Computed optimization of an antibody Fv against a Spo0E-family phosphatase

The starting design is an antibody Fv, a heavy-chain variable domain (HC) paired with a light-chain one (LC), posed against an aspartyl-phosphate phosphatase of the Spo0E family from Planococcaceae. Proteins of this family are best known for restraining sporulation by dephosphorylating Spo0A.

Target sequence: MNEKRNETIYEVQMSDKEVEAILHAFKVTRSEMGFTQTDKQLIKKLAQLDGRFLAYVKDQNWFPGSFK

Starting Fv, heavy then light chain: VH: QVQLLESGGKLVKPGGSLRLSCAASGFNLRSYNMIWIRQAPGKGLEWISYISASGSTPIYADSLMGRFTISRDNAKNSLYLQMNSLRTEDTAVYYCAREQLELDDDFNLIAYIDHWGQGTLVTVSS VL: DIVMTQSPLSLPVTPGEPASISCRSSQSLVNEDGLNLLEWYLQKPGQSPQLLIYLASNRYSGVPDRFSGSGSGTDFTLKISRVEAEDAGVYYCMQILQAPLTFGGGTKVEIK

Co-folded model of the target and the binder:
Amino acid sequence: MNEKRNETIYEVQMSDKEVEAILHAFKVTRSEMGFTQTDKQLIKKLAQLDGRFLAYVKDQNWFPGSFK
Amino acid sequence: QVQLLESGGKLVKPGGSLRLSCAASGFNLRSYNMIWIRQAPGKGLEWISYISASGSTPIYADSLMGRFTISRDNAKNSLYLQMNSLRTEDTAVYYCAREQLELDDDFNLIAYIDHWGQGTLVTVSS
Amino acid sequence: DIVMTQSPLSLPVTPGEPASISCRSSQSLVNEDGLNLLEWYLQKPGQSPQLLIYLASNRYSGVPDRFSGSGSGTDFTLKISRVEAEDAGVYYCMQILQAPLTFGGGTKVEIK
Repeated sequence: MNEKRNETIYEVQMSDKEVEAILHAFKVTRSEMGFTQTDKQLIKKLAQLDGRFLAYVKDQNWFPGSFK
Repeated sequence: QVQLLESGGKLVKPGGSLRLSCAASGFNLRSYNMIWIRQAPGKGLEWISYISASGSTPIYADSLMGRFTISRDNAKNSLYLQMNSLRTEDTAVYYCAREQLELDDDFNLIAYIDHWGQGTLVTVSS
Repeated sequence: DIVMTQSPLSLPVTPGEPASISCRSSQSLVNEDGLNLLEWYLQKPGQSPQLLIYLASNRYSGVPDRFSGSGSGTDFTLKISRVEAEDAGVYYCMQILQAPLTFGGGTKVEIK
């Protein structure tokens, strides 16, 4: 019983409105909770598709160094 | 190929107003933070303004004393700089530039200015 | 504001010889993650600036490997191992640690 590969992989199509909803959710998460390691990994993956995933979570009034 | 093309620079009298445009091609402007930088003839580079992709309040160099306004129109893939109360010391080539963002393997947020436009000359003279 | 000081102001160079440009900041450019937030640009005659180096030492895509950046904290160096004619122009350092973004005064590299 060597079971470490239980992760299901999903393939989805998303509309522009759905992408905007996710961007808003991450902006709120950063401001109210901070990011978990899984959140950062997901943002890094999504940023390869659209630079807004980094731009929306960056400090809008300055150039932050990290997600801290 | 990423390109930025500024336009609208011309000769204006002191006290006048002028709007500069920056047309982006080869990428979606909506996904990037954008910057204006200027260079007076024979002088160095001076940062002017920054606008985020998120629509947050833009920031400006204090030396502008509230006379300039940065804006963007993502539907037209264009960035703008509205310049009011122009002075002779505002004579410069004006560049728009793009900020690239990345996460490295340690999840550090990396920012750098990777592309500049060709510039547009604004001359403020009587 | 972070003051950026470059030296020399002018650097005449024989083609094929090395060149070295210094940039000093009035305060450390190291962020909370240990990254040096310094960039190098080249402005060739009649052209807009182009990025050469970011994070003090990372070459931007397409930049020849004869360009290298080094340094940390407040002292930074751009080296060109073998200067070519197309390397002529004004080199600027810039800090991206905080607003206002500030540039060095420039170093004019001239081919003799």

Numbering runs sequentially along each chain; residues marked HC or LC belong to the antibody, and unmarked ones to the target. The antibody sits across a helical face, running from D16 and K40 through K58, and the loop after it, P64 to K68. The heavy chain does most of the work. HC R30 pairs with D16, HC E99 with K58 and HC D105 with K44, while HC L101, L103, F107 and L109 cover L54, A55 and the greasy parts of the lysines. The light chain reaches the edge, with LC D33 at S66 and LC A99 and L101 against W62. All the structures here, and all the effects on binding, come from a structure prediction model; none has been measured at the bench.

The first candidate carries HC E99->Q, in CDR-H3. The glutamate forms a salt bridge with K58 in the starting design, which serves as the first incumbent. The candidate ranks far lower, and the incumbent stays. The model no longer settles on a reliable placement, so no new contacts can be read. The likely cost is the negative charge, which glutamine lacks and K58 would favor.

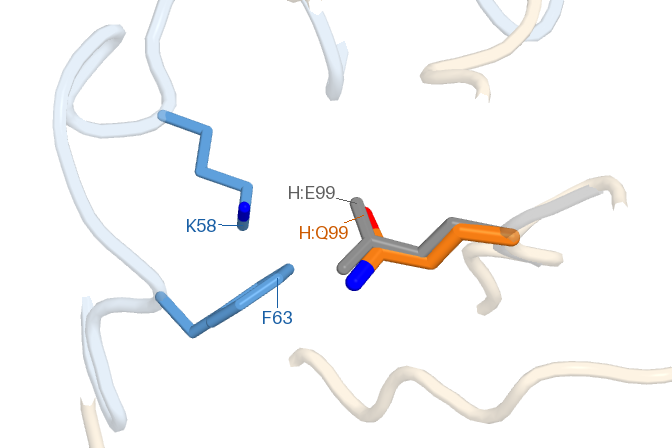
Close-up of HC E99->Q laid onto the earlier design's pose, with the old side chain gray, the new one orange, and target residues K58 and F63 blue. These views use one predicted model apiece and draw its polar contacts as dashes; the discussion ignores those that don't recur across predictions.

The second candidate combines HC S31->N in CDR-H1 with HC L101->I in CDR-H3. S31 hydrogen-bonds to D50 and rests against G51; L101 lies over L54, A55 and K58. Together the mutations are predicted to destabilize the complex severely, and the incumbent is kept. The predicted interface is too uncertain to interpret. Both changes are modest in chemistry, and the pair can't show which one does the harm.

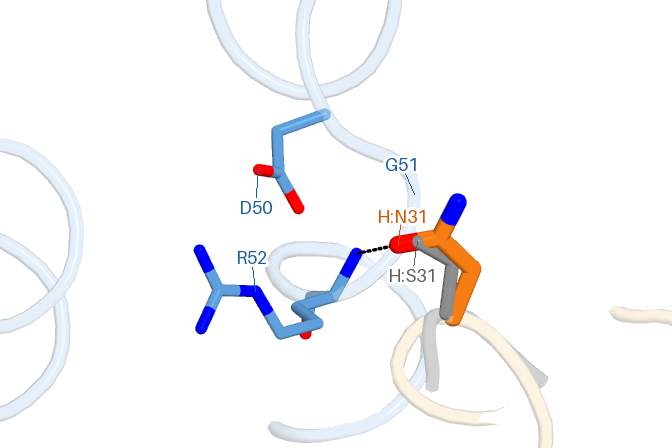
Close-up of HC S31->N, with target residues D50, G51 and R52.

Next comes HC L103->H, also in CDR-H3. The leucine nestles among K44, L54 and F67. This candidate ranks much worse than the incumbent, which remains in place, and again the model gives no dependable pose. Histidine is more polar than leucine, and that probably suits a pocket lined by L54 and F67 poorly.

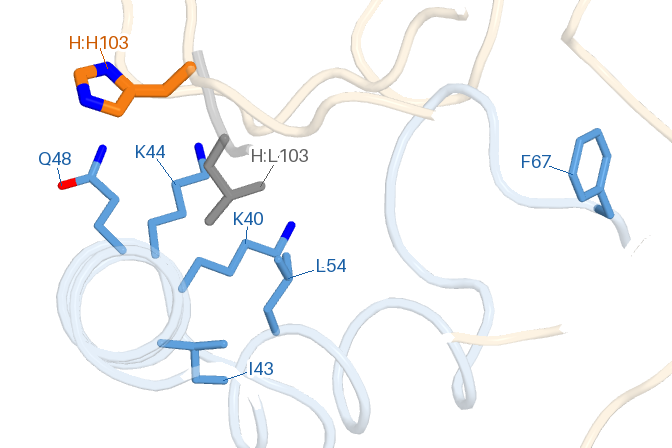
Close-up of HC L103->H, with target residues K40, I43, K44, Q48, L54 and F67.

Another CDR-H3 pair follows: HC L101->E and HC D105->Y. L101 covers L54, A55 and K58, while D105 forms a salt bridge with K44. The candidate is predicted to destabilize the complex by a wide margin, so the incumbent stands. No trustworthy arrangement emerges. One mutation puts a charge against L54 and A55, and the other removes a charge facing K44; either could plausibly hurt, but they aren't separated here.

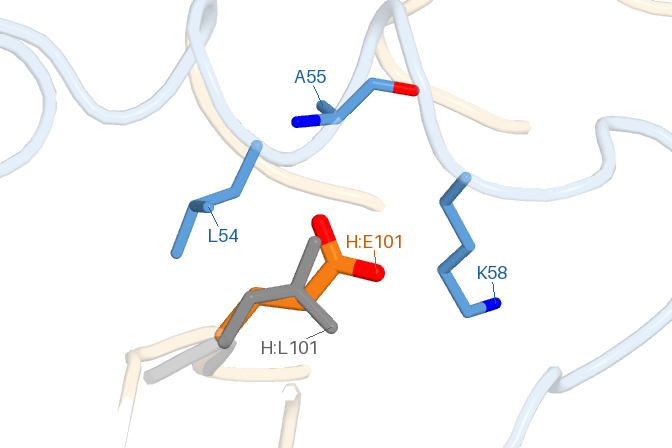
Close-up of HC L101->E laid onto the earlier design's pose, with target residues L54, A55 and K58.

The fifth candidate moves to the light chain, with LC L37->A in CDR-L1. The leucine makes no steady contact with the target. The mutation ranks better, and this candidate becomes the incumbent. The alanine now rests against F63. Elsewhere, the side chains of HC N33 and HC Y50 gain hydrogen bonds to the backbone of D59, and Y50 also meets Q60, while HC I59 leaves N61 and HC F107 leaves Q37. The smaller side chain may simply let the two surfaces settle closer together.

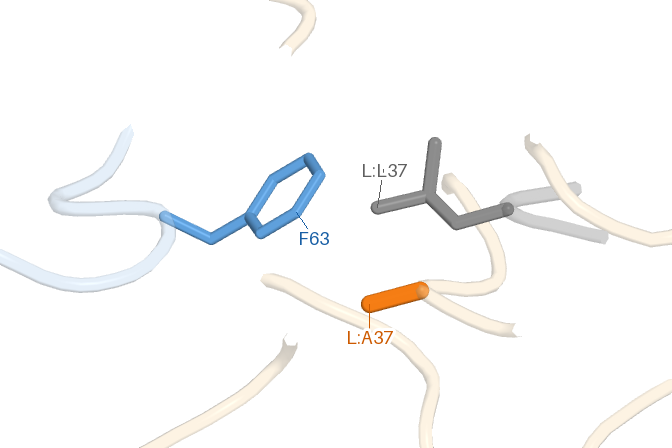
Close-up of LC L37->A, with target residue F63.

On that background, LC D33->N is tried, also in CDR-L1. The aspartate hydrogen-bonds to S66 and packs against it. The candidate ranks higher and is carried forward as the new incumbent. The asparagine lies against P64 instead, and the whole pose shifts: HC Y50 gains F67, HC A53 gains R52 and HC S54 gains A55, while HC S31 loses G51 and the new hydrogen bonds to the D59 backbone disappear. A neutral side chain is probably easier to place against a proline than a charged one, though the wider shift may matter as much.

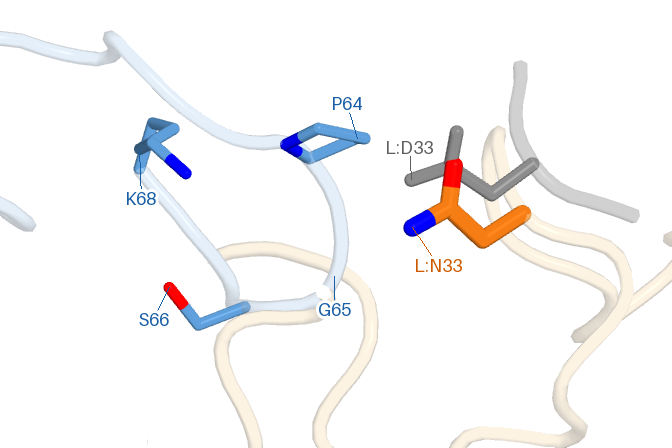
Close-up of LC D33->N, with target residues P64, G65, S66 and K68.

The next candidate pairs HC I59->F in CDR-H2 with HC E99->R in CDR-H3. In the shifted pose I59 packs on F67, and E99 holds its salt bridge with K58. The pair ranks far worse, leaving the incumbent unchanged, and the model finds no convincing placement. Arginine would put positive charge against K58, a likely source of repulsion, but the phenylalanine's share is unknown.

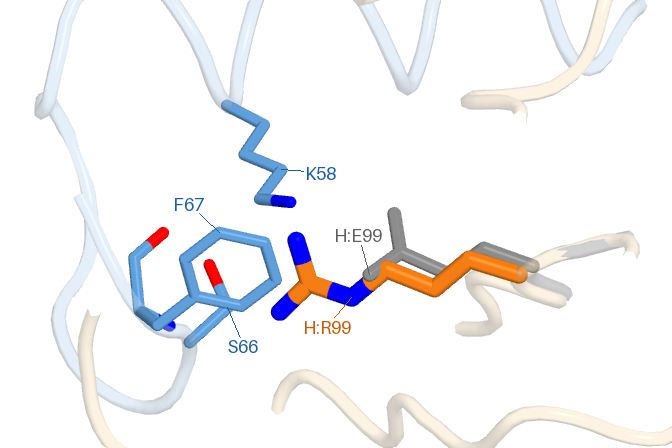
Close-up of HC E99->R laid onto the earlier design's pose, with target residues K58, S66 and F67.

HC N28->L, in CDR-H1, changes a residue with no steady target contact. The candidate ranks about level with the incumbent, which is retained. The leucine doesn't reach the target either, so a neutral result is what one would expect of a position outside the interface.

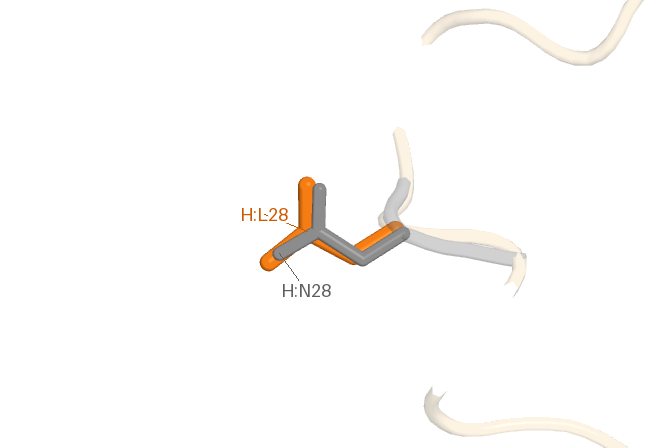
Close-up of HC N28->L, where no target residue is close enough to be drawn.

In CDR-H2, HC S56->Y replaces a small side chain that hydrogen-bonds to D59. The candidate ranks far below the incumbent and is dropped. The tyrosine packs on D59 without that hydrogen bond. HC R30 gains a salt bridge with D16 and HC L103 gains L54, but HC L109 loses a backbone-to-backbone hydrogen bond with S66, and LC A99 loses F67. The tyrosine's bulk is the likeliest problem, since the serine fits beside D59 in a small space.

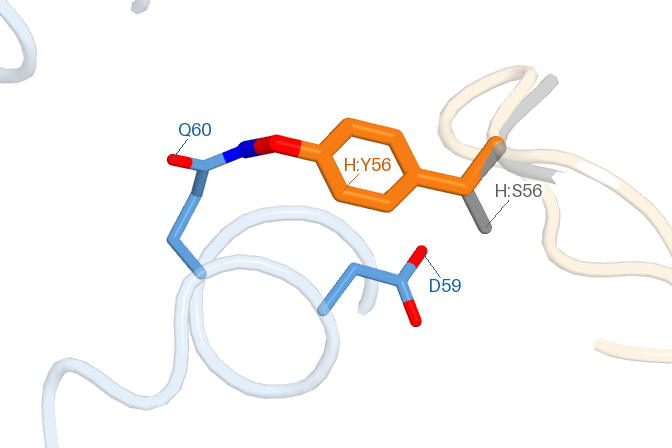
Close-up of HC S56->Y, with target residues D59 and Q60.

Nearby, HC I59->V trims the isoleucine that packs on F67. The candidate ranks lower, and the incumbent holds. The valine makes no steady contact with the target, and LC A99 also comes away from F67, although HC R30 picks up a salt bridge with D16. Valine is one carbon shorter, which probably leaves F67 less well covered.

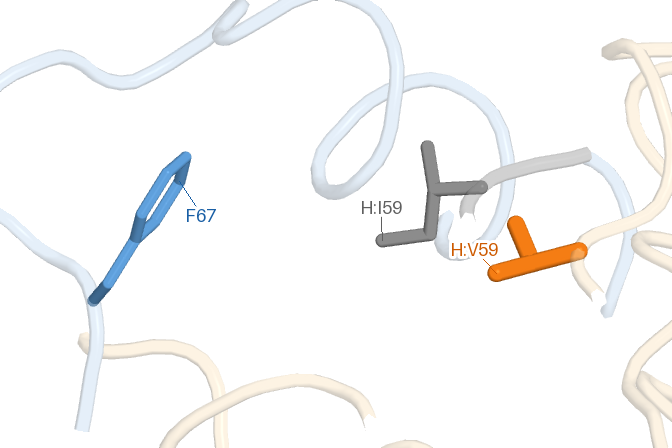
Close-up of HC I59->V, with target residue F67.

The eleventh candidate brings back HC N28->L and adds LC L97->Y in CDR-L3. N28 touches nothing steadily; L97 only grazes S66, F67 and K68. Together they are predicted to stabilize the complex, and the candidate becomes the incumbent. HC L28 still has no target contact. LC Y97 packs on K68 and hydrogen-bonds to it, with a further bond between the two backbones. HC L109 gains V57 and the backbone of HC A111 bonds to S66, while HC E99 loses its salt bridge with K58 and LC A99 loses F67. As N28->L alone was neutral, position 97 is the likelier source of the gain, perhaps because a side chain with a hydroxyl suits this polar edge better than leucine does. A joint effect can't be excluded.

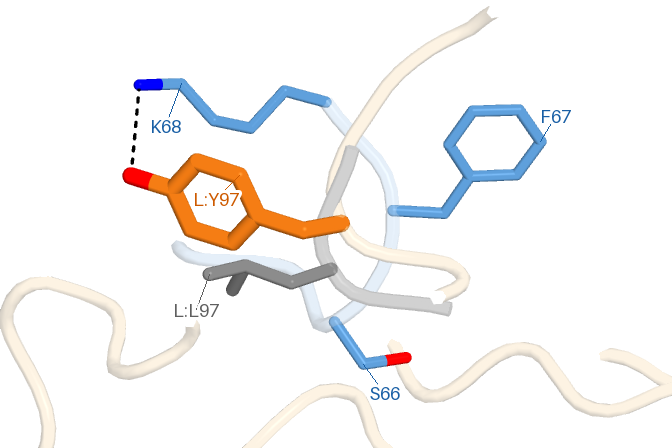
Close-up of LC L97->Y, with target residues S66, F67 and K68.

HC I110->D, in CDR-H3, alters a residue that only brushes S66. The candidate ranks worse, and the incumbent stays. The aspartate has no steady target contact. LC A99 regains F67, but HC L109 loses V57, the HC A111 backbone loses its bond to S66, and LC Y97 no longer packs on K68. Since I110 itself touches so little, the harm is probably indirect, with a charged residue disturbing the loop around it.

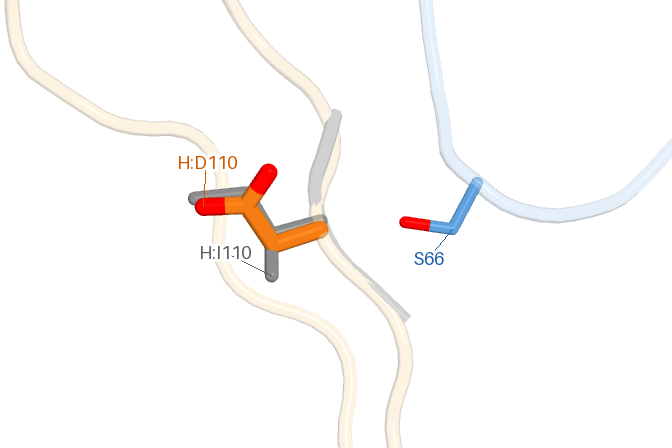
Close-up of HC I110->D, with target residue S66.

LC Y97->T then tests the light-chain tyrosine, which packs on K68 and hydrogen-bonds to it. The candidate ranks about the same as the incumbent, which is kept. The threonine makes only slight contact with S66 and F67. LC A99 returns to F67, while LC N31 loses its hydrogen bond to the G65 backbone and LC N33 loses P64. The tyrosine's contacts with K68 thus seem dispensable in the prediction; threonine also carries a hydroxyl, which may be enough here.

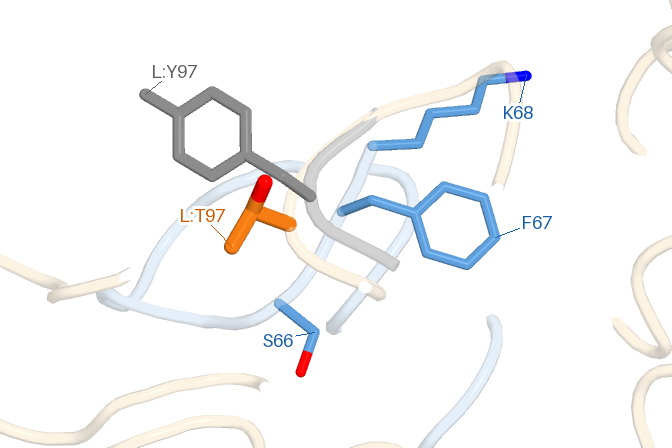
Close-up of LC Y97->T, with target residues S66, F67 and K68.

Two CDR-H3 leucines change together in HC L101->F and HC L109->E. L101 covers L54, A55 and K58; L109 packs on V57 and K58, and its backbone bonds to those of P64 and S66. The candidate is predicted to destabilize the complex strongly, and the incumbent remains. The model can't place the antibody with any assurance. A glutamate facing V57 is a plausible culprit, but the bulkier phenylalanine may contribute.

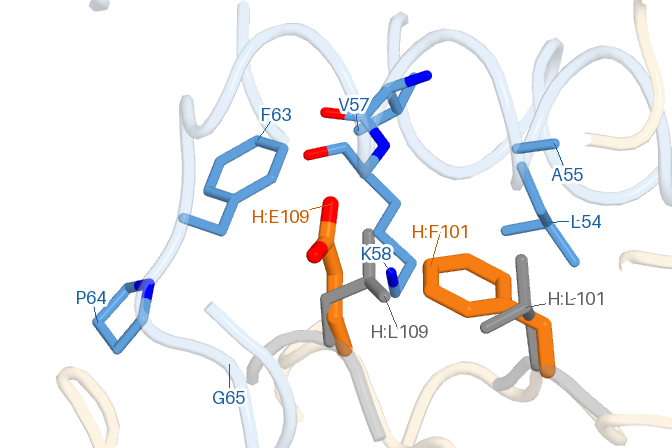
Close-up of HC L109->E and HC L101->F laid onto the earlier design's pose, with target residues L54, A55, V57, K58, F63, P64 and G65.

In CDR-H1, HC R30->E reverses a charge. The arginine forms a salt bridge with D16 but also sits near the like-charged R52. The candidate is ranked on a par with the incumbent, which stays. The glutamate pairs with R52 instead, and HC L109 loses V57. With opposite charges on offer nearby, the likely explanation is that one salt bridge replaces the other.

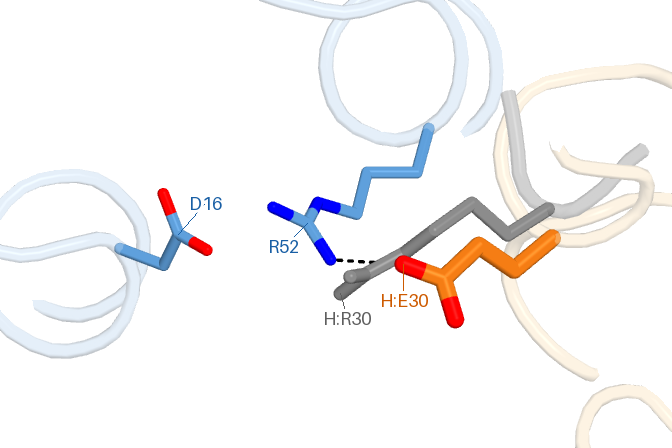
Close-up of HC R30->E, with target residues D16 and R52.

HC D104->L, in CDR-H3, changes a residue whose backbone hydrogen-bonds to K44. The candidate ranks far lower, and the incumbent is unchanged. No reliable pose is left to examine. The bond comes from the backbone, so the swap needn't remove it directly; losing a negative charge close to K44 is a more likely cost.

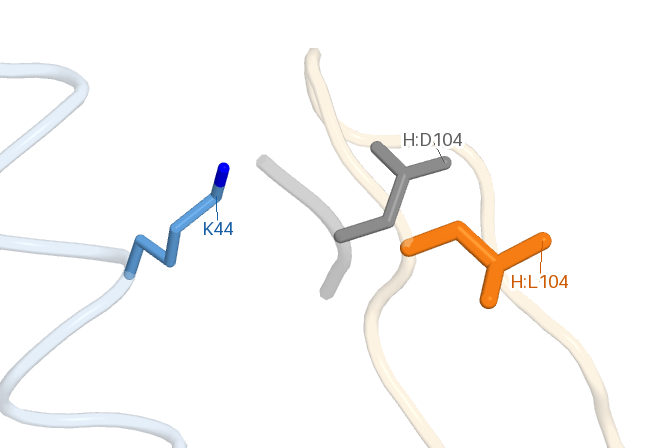
Close-up of HC D104->L, with target residue K44.

The last candidate is HC E99->D, which keeps the charge but shortens the side chain. In the incumbent, E99 makes only light contact with K58 and F67. Even so, the candidate ranks far worse and is set aside. The aspartate has no steady target contact, HC Y50 loses its hydrogen bond to K58, LC N31 loses the G65 backbone, and LC Y97 no longer packs on K68. Length seems to matter as well as charge, though the light contacts of E99 don't fully explain so large a drop.

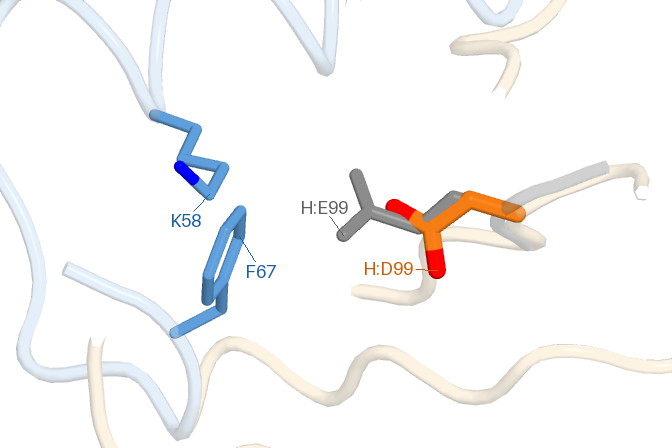
Close-up of HC E99->D, with target residues K58 and F67.

The best design overall is therefore the eleventh candidate, which carries HC N28->L with LC D33->N, L37->A and L97->Y, and it ranks far better than the starting design.

Final Fv, heavy then light chain: VH: QVQLLESGGKLVKPGGSLRLSCAASGFLLRSYNMIWIRQAPGKGLEWISYISASGSTPIYADSLMGRFTISRDNAKNSLYLQMNSLRTEDTAVYYCAREQLELDDDFNLIAYIDHWGQGTLVTVSS VL: DIVMTQSPLSLPVTPGEPASISCRSSQSLVNENGLNALEWYLQKPGQSPQLLIYLASNRYSGVPDRFSGSGSGTDFTLKISRVEAEDAGVYYCMQIYQAPLTFGGGTKVEIK

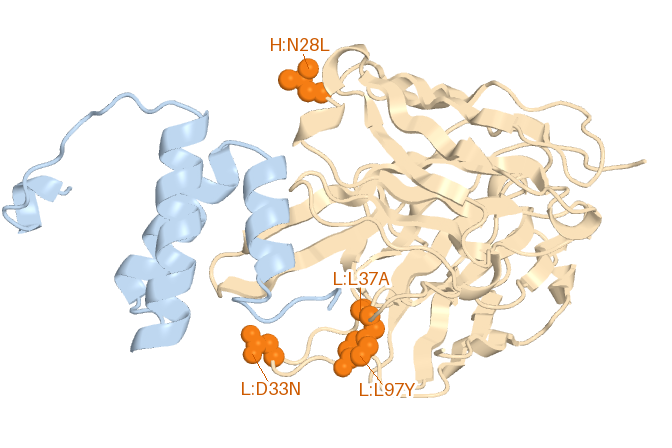
The whole final complex, with the target pale blue, the binder pale orange, and the side chains that differ from the start shown as orange spheres.

What this target seems to want is a heavy chain that matches its lysines with acid and its greasy patches with leucine. At HC 99 the predictions favor glutamate: glutamine and aspartate each rank far lower alone, and arginine does so alongside another mutation. HC D104, near K44, shouldn't become leucine. HC D105 makes a salt bridge with K44 and looks worth keeping, but it was changed only in a pair. HC L103 should stay greasy, as histidine fails there. HC L101 and L109 cover L54, A55, V57 and K58, and every candidate that alters them falls far behind, though always with two mutations at once.

In CDR-H2, the predictions favor a small polar residue at HC 56, beside D59, and isoleucine over valine at HC 59, against F67. An acid at HC 110 is best avoided. HC 30 accepts either charge, since D16 and R52 are both within reach, and HC 28 appears free to vary.

On the light chain, which meets the loop from F63 to K68, the predictions favor a neutral asparagine over aspartate at LC 33 and a small alanine over leucine at LC 37. At LC 97, tyrosine and threonine rank about equally, and a polar side chain there probably serves better than leucine, a lesson that rests partly on a paired mutation.